The binder covers a mostly helical surface of a Roadblock/LC7 family protein from the TACK group, where exposed hydrophobic side chains lie among polar and charged ones. It is a 118-residue nanobody, numbered sequentially along its chain. All structures and binding effects here are computed, and none is measured.

Target: MSVTQNVNENEEKLLNMILGEIPSSRVAIICDHEGNILWNSIRDNTTSYLTVDETKESLKRSIESWEKRDVLSEKIGKGKYAIVAYDKIKRITVPLPNNHLLFVSLEGEEFGNIQNIMTIVNWVEENMPL

Starting binder: EVQLQESGGGLVQAGGSLRLSCAASGSLSSGYIVGWYRQAPGKQREVVAVIFFRGYIDYVDSVKGRFTISRDNAKNTVYLQMNSLKPEDTAVYYCNVVPLSDPSAEEWGKGTLVTVSS

Backbone model:
């Protein structure tokens, strides 16, 4: 079976908006429900801490975790985002309406970037349907 | 609550230019997604141009290279410079602001009609 999946133009725009509007953002990725990277963007002069294989494995773990979180959705509502903070970076994942996963790697200690990312995601979903 | 008032619409021949203005009752210097939208008869309203609070700008493909969104923070005004106008640009144009910290406080202007004759 041919599984050719293109990142739609609005997903590409979403990544560009995040990197353009969130100064601490280092890497932004959209993957499918199997962890296949559909689109990625890296801020200029940013070195990735993880290899491609490490990144793909991490995305698969995030997808599995979101499947488990979704079990609670009928009681406490739909999951919005998850964040894992390391000494060097924060990693945020956001489920998208098209059964894709948004991943953003952030540097710094600021929390306001999470809210700003979610405003951008919601704006795109409303104005540039995914 | 920010109030918005558009101006600058009118009748223009194809190939002509117009500049739309959107005056805001409060500061737009930070914290807002600001956009121009349009709605042609019988169609859904569509985003035309957007400027995010740190200056990311995007346009719908049909106006790229012809339209320019900008803002003047000192005047709390957003502009849409519309060049090389085509009959398909005929629509009511709306200004919109979305506060980044509270998107539920979104505000719309009343709209200004742009008519492009051939």
């Amino acid at each position: 079976m041919s599984v050719t999946q293109n990142v739609n133009e609005n997903e590409e725009k979403l990544l560009n908006m995040i990197l353009g509007e969130i100064p601490s953002s280092r890497v932004a990725i959209i993957c499918d429900h199997e962890g296949n990277i559909l689109w990625n963007s890296i801020r200029d002069n940013t070195t990735s801490y993880l290899t491609v294989d490490e990144t793909k494995e991490s995305l698969k773990r995030s997808i599995e975790s979101w499947e488990k979180r979704d079990v609670l959705s009928e009681k406490i509502g739909k999951g919005k985002y998850a964040i894992v903070a390391y000494d060097k970076i924060k990693r945020i994942t956001v489920p998208l309406p098209n059964n894709h996963l948004l991943f953003v790697s952030l540097e710094g200690e600021e929390f306001g970037n999470i809210q700003n990312i979610m405003t951008i995601v919601n704006w795109v979903e409303e104005n540039m349907p995914l | 609550e920010v109030q918005l008032q558009e101006s600058g619409g009118g009748l223009v021949q194809a190939g002509g230019s117009l500049r739309l203005s959107c005056a805001a009752s409060g500061s737009l210097s930070s914290g807002y997604i600001v956009g121009w939208y349009r709605q042609a008869p019988g169609k859904q309203r569509e985003v035309v141009a957007v400027i995010f609070f740190r200056g990311y700008i995007d346009y719908v493909d049909s106006v790229k290279g012809r339209f320019t969104i900008s803002r003047d923070n000192a005047k709390n005004t957003v502009y849409l410079q519309m060049n090389s106008l085509k009959p398909e640009d005929t629509a009511v144009y709306y200004c919109n602001v979305v506060p980044l910290s509270d998107p539920s406080a979104e505000e719309w202007g009343k709209g200004t009609l742009v008519t492009v004759s051939s």

Each mutant carries swaps in the incumbent, the best binder so far, and is compared with it.

## Mutant 1: L100I + S101T

In CDR3, L100 rests on target N116 and T119, and the S101 backbone hydrogen-bonds to target Q115. Per the model, binding moves neither up nor down, so the starting design stays. I100 keeps both contacts, as suits a leucine isomer, while T101 has no steady partner, suggesting that the Q115 bond matters little.

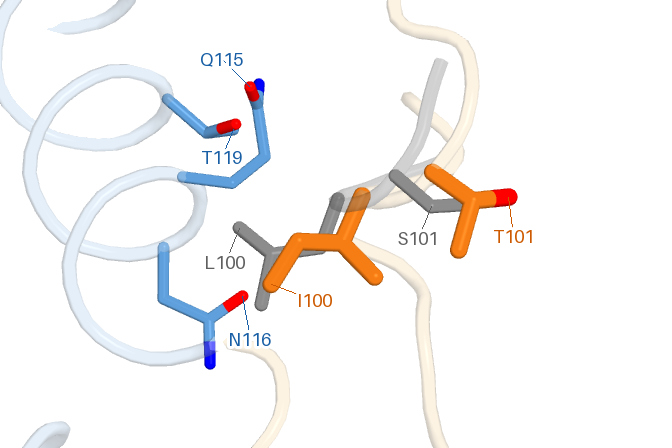
L100I + S101T beside target Q115, N116 and T119, with old side chains gray, new ones orange and target residues blue. The close-ups each come from a single predicted structure, whose polar contacts are dashed; a bond that most other predictions lack is treated as absent in the text.

## Mutant 2: G55Y + P103I

G55 in CDR2 makes a backbone hydrogen bond to target E21, and P103 in CDR3 lies against target T119. The predicted affinity roughly equals the incumbent's, and neither swap is kept. Both contacts survive, probably because a backbone bond needs no particular side chain and isoleucine can cover T119 too.

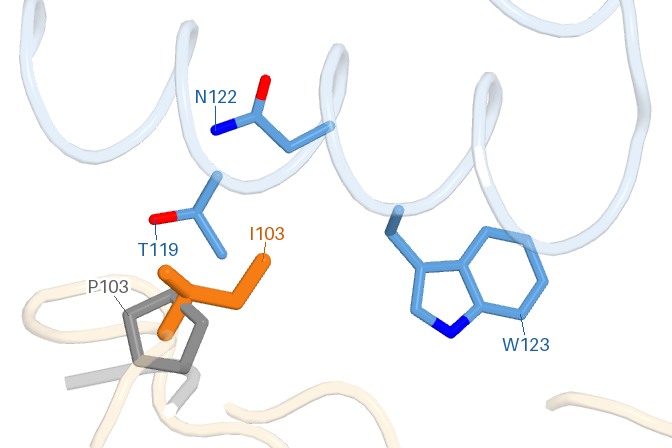
P103I with target T119, N122 and W123.

## Mutant 3: F52N

F52 in CDR2 touches target M17, E21, I120 and W123. Against the incumbent, F52N likely wins on binding, and it takes over. The N52 amide hydrogen-bonds to E21, and binder I33 now reaches M17, although binder Y37 loses target N127. A polar partner for the glutamate, with a neighbor covering the methionine, may explain the gain.

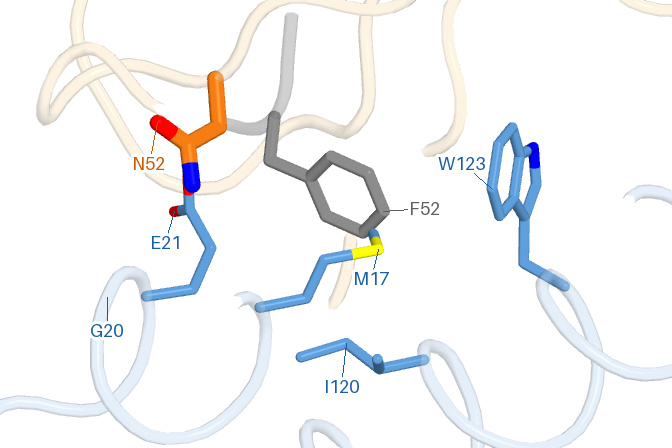
F52N with target M17, G20, E21, I120 and W123.

## Mutant 4: Y59L + L100F

Y59 in CDR2 grazes target K13. L100 now sits against target E21, N116, T119 and I120, with a backbone hydrogen bond to T119. According to the prediction, the pair makes the binder far worse at holding the target, and it is dropped. No reliable pose emerges. A ring may crowd the leucine's site, but Y59L could also contribute.

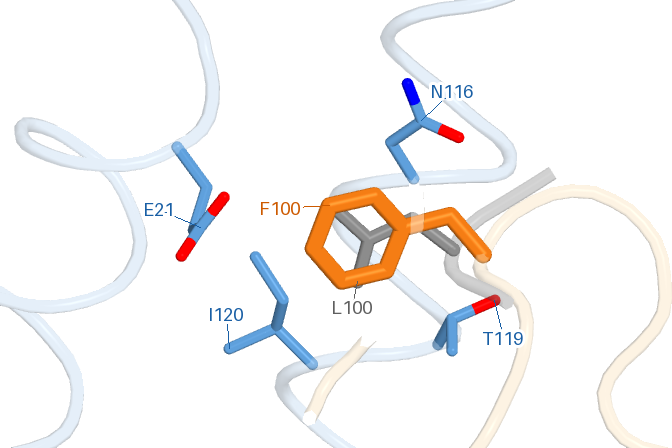
L100F with target E21, N116, T119 and I120.

## Mutant 5: G31A + D58S

G31 in CDR1 brushes target E21, while D58 in CDR2 forms a salt bridge with target K13 and touches M128. In this variant, the modelled hold is far weaker, so the incumbent stands. The binder cannot be placed with confidence. Serine lacks the charge to pair with K13, a plausible cause, though losing glycine's flexibility may also matter.

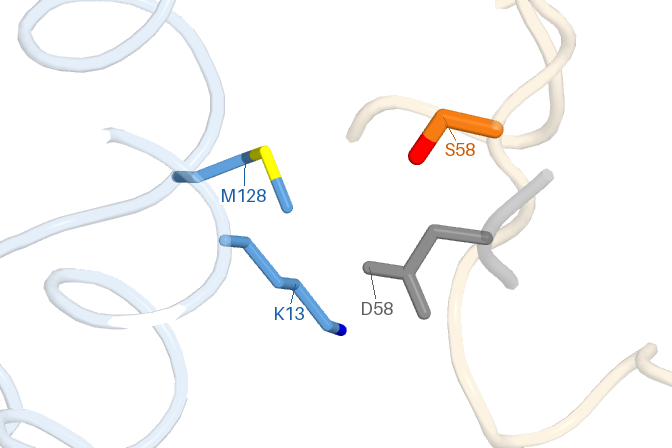
D58S with target K13 and M128.

## Mutant 6: Y32F + R54G

Y32 in CDR1 skims target E21, and R54 in CDR2 lies over target G20 and P23. The computed annotation is affinity-neutral, and the incumbent stays. F32 remains peripheral, and G54 makes a backbone hydrogen bond to E21, which may offset the lost arginine packing.

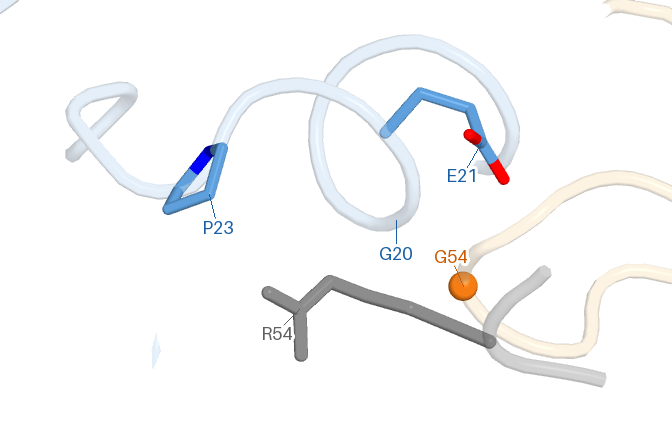
R54G with target G20, E21 and P23.

## Mutant 7: Y56W + S101T

Y56 in CDR2 covers target N16 and M17, and the S101 backbone now bonds to target N116. Per the model, binding stays about level, so neither swap carries forward. W56 covers the same residues, while T101 only grazes Q115 and N116. Again, the bond from position 101 looks dispensable.

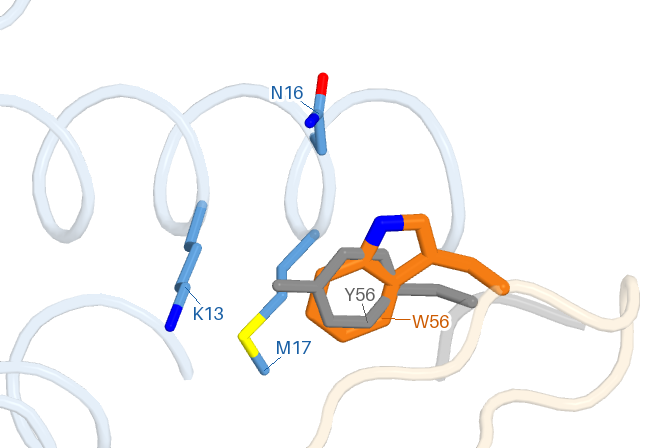
Y56W with target K13, N16 and M17.

## Mutant 8: Y56W

This swap alone enlarges the ring lying on target N16 and M17. The expected affinity about matches the incumbent's, and Y56 stays. Tryptophan also reaches target K13, but either aromatic face seems sufficient for this patch.

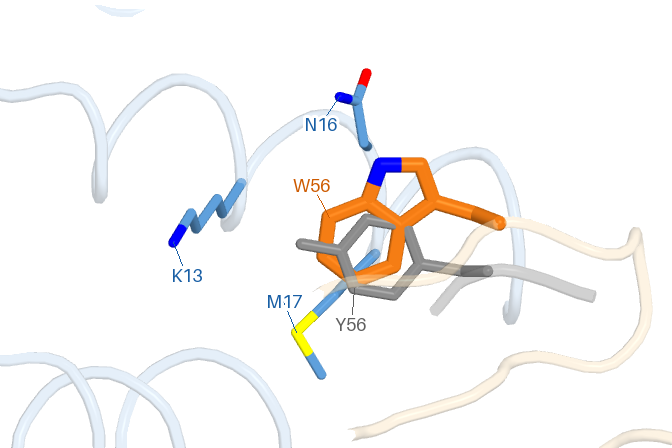
Y56W alone, with target K13, N16 and M17.

## Mutant 9: P103L

P103 leans on target T119. Against the incumbent, P103L likely loses heavily on binding, and it is discarded. Leucine adds target N122 and W123, but binder L100 loses its packing on T119 and S101 its bond to N116. The new contacts may come at the cost of displacing CDR3. Isoleucine was tolerated in mutant 2, so side-chain shape or background probably matters more than proline itself.

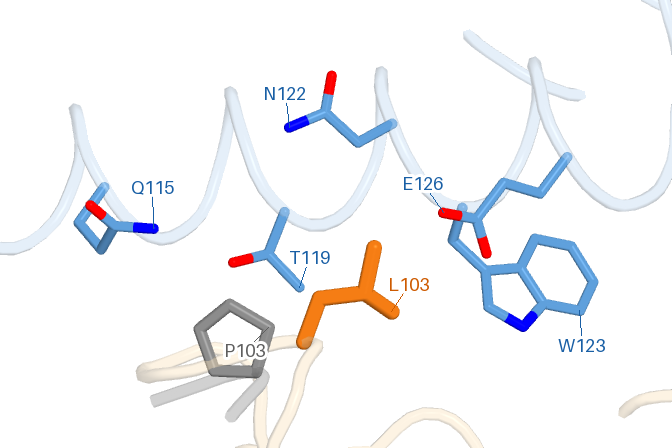
P103L with target Q115, T119, N122, W123 and E126.

## Mutant 10: V98F + L100F

V98 in CDR3 just reaches target T119 and W123, and L100 occupies its site among target E21, N116, T119 and I120. According to the prediction, the pair makes the binder much worse at holding the target, and it is set aside. There is no trustworthy pose. Two rings may overfill the space against the helix, and L100F is shared with mutant 4, though never tested alone.

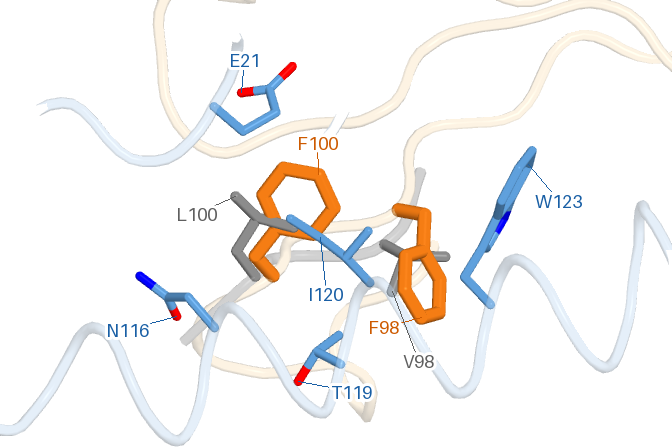
V98F + L100F with target E21, N116, T119, I120 and W123.

## Mutant 11: I33L + L100H

I33 in CDR1 touches the hydrophobic target trio M17, I120 and W123, and L100 also meets I120. In this variant, the predicted hold is much weaker, and the incumbent remains. The model settles on no dependable pose. Histidine puts a polar ring where leucine fitted, and I33L shifts a branch point; either could spoil the packing.

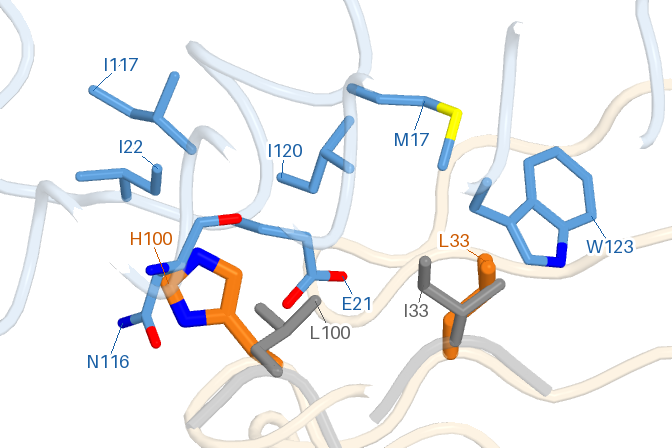
I33L + L100H laid onto the earlier design's pose, with target M17, E21, I22, N116, I117, I120 and W123.

## Mutant 12: R54K + L100T

R54 covers target G20 and P23, and L100 spans target E21, N116, T119 and I120. The computed annotation is affinity-reducing, so both swaps are dropped. K54 only brushes G20. T100 gains a hydrogen bond to N116 but loses E21. Since glycine at 54 was tolerated, the smaller, more polar residue at 100 is the likelier cause.

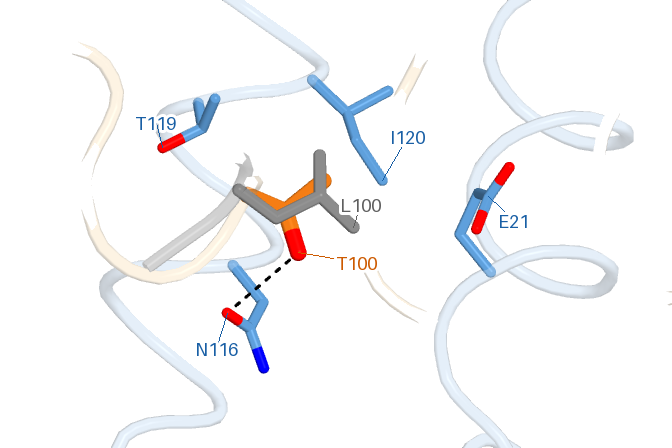
L100T with target E21, N116, T119 and I120.

## Mutant 13: I33S + F53W

I33 rests on target M17, I120 and W123, while F53 in CDR2 now only skims target E21. Per the model, binding moves sharply downward, and the incumbent holds. The pose is unresolved. Serine would leave hydrophobic surface uncovered and tryptophan might crowd CDR2, but the two effects cannot be separated.

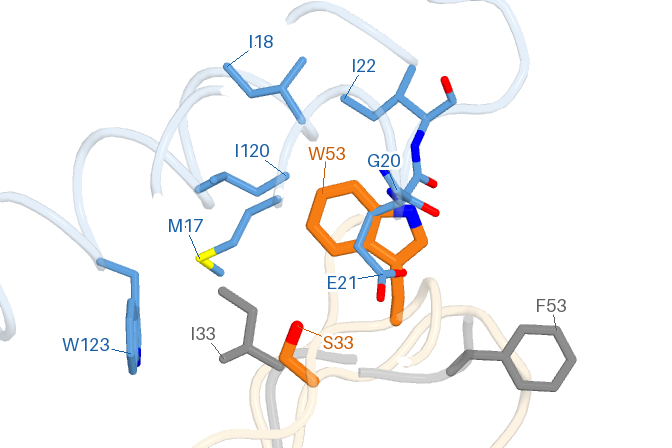
I33S + F53W laid onto the earlier design's pose, with target M17, I18, G20, E21, I22, I120 and W123.

## Mutant 14: R54S + L100Q

These swaps replace the arginine on target G20 and P23 and the leucine beside target T119 and I120. The predicted affinity trails the incumbent's by far, and neither is kept. No convincing pose appears. Partly burying glutamine's amide against I120 could be costly, consistent with threonine at 100, though R54S is not ruled out.

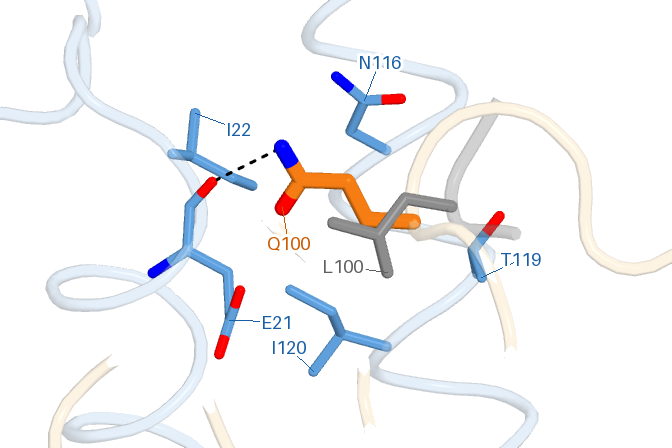
L100Q with target E21, I22, N116, T119 and I120.

## Mutant 15: F53G + V98L

F53 makes slight contact with target E21, as V98 does with target T119 and W123. Against the incumbent, the pair likely wins on binding, and both swaps carry forward. L98 packs on T119 and W123, while binder P103 leaves T119 and G53 stays marginal. Leucine's extra reach may fill a gap, though shedding a little-used ring could also help.

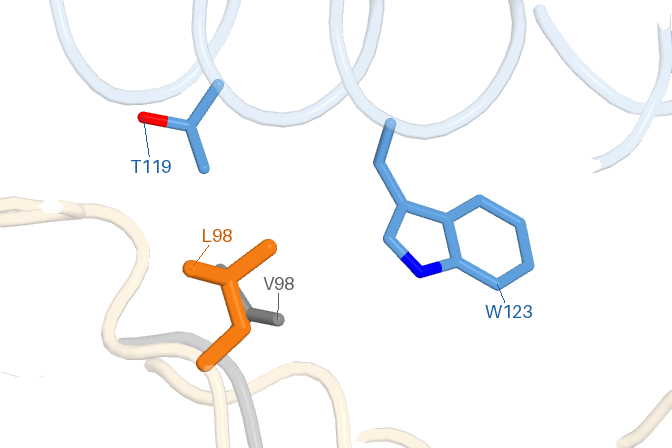
V98L with target T119 and W123.

## Mutant 16: D58N + P103R

D58 pairs with target K13, and P103 now rests on target Q115. According to the prediction, these swaps make the binder far worse at holding the target, and they are discarded. The complex has no reliable pose. As in mutant 5, the charge facing K13 is gone, but a long arginine could also disturb CDR3.

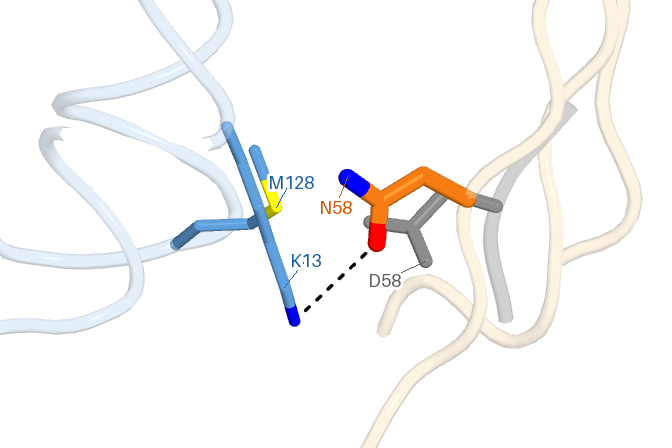
D58N with target K13 and M128.

## Mutant 17: S29T + N52F

S29 in CDR1 has no steady partner, and N52 by now only packs against target E21. In this variant, the modelled hold is stronger, and it becomes the incumbent. T29 stays clear of the target, while F52 takes over target M17 and I120 from binder I33 and still touches E21. This reverses mutant 3, perhaps because G53 and L98 change the ring's fit, although an indirect effect of S29T is possible.

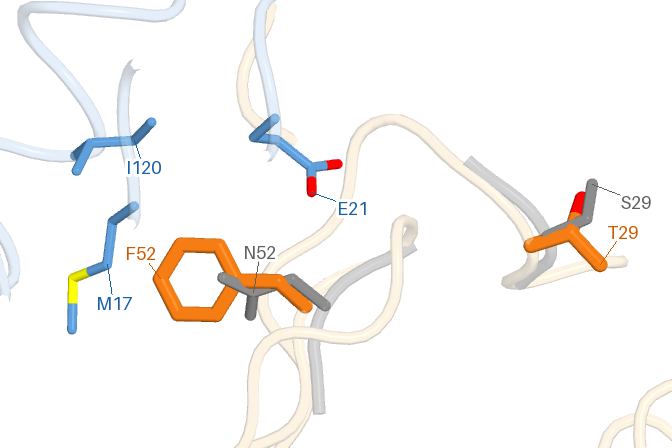
S29T + N52F with target M17, E21 and I120.

## What the target wants

The best design overall is mutant 17, which differs from the start by S29T + F53G + V98L and is predicted to bind far better, with a confidently modelled interface.

Final binder: EVQLQESGGGLVQAGGSLRLSCAASGSLTSGYIVGWYRQAPGKQREVVAVIFGRGYIDYVDSVKGRFTISRDNAKNTVYLQMNSLKPEDTAVYYCNVLPLSDPSAEEWGKGTLVTVSS

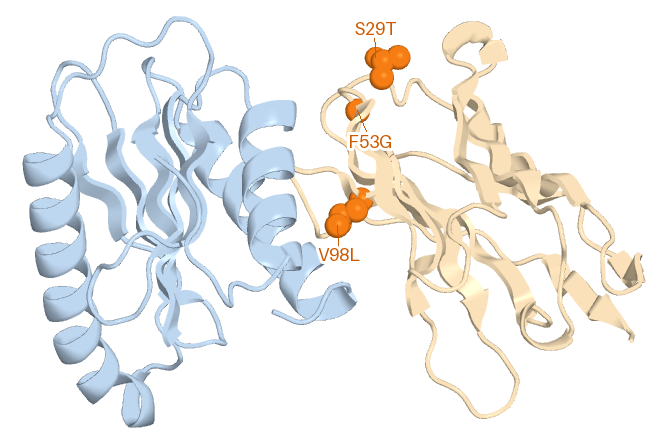
The final complex, with the target pale blue, the binder pale orange and side chains that differ from the start as orange spheres.

The predictions favor hydrophobic cover for target M17, T119, I120 and W123. Binder I33, V47, V50 and L98 gather around W123, and L100 sits against T119 and I120. Medium aliphatic side chains suit 98 and 100. Position 52 depends on its setting, with phenylalanine favored in the final one.

Around that core, the models favor an acid at binder 58 facing target K13, an aromatic at 56 over target N16 and M17, and backbone hydrogen bonds from 31, 53 and 54 to target E21.

The predictions argue against leucine at 103 and, on evidence from paired swaps only, against rings or polar residues at 100, replacing I33 and removing the charge at 58.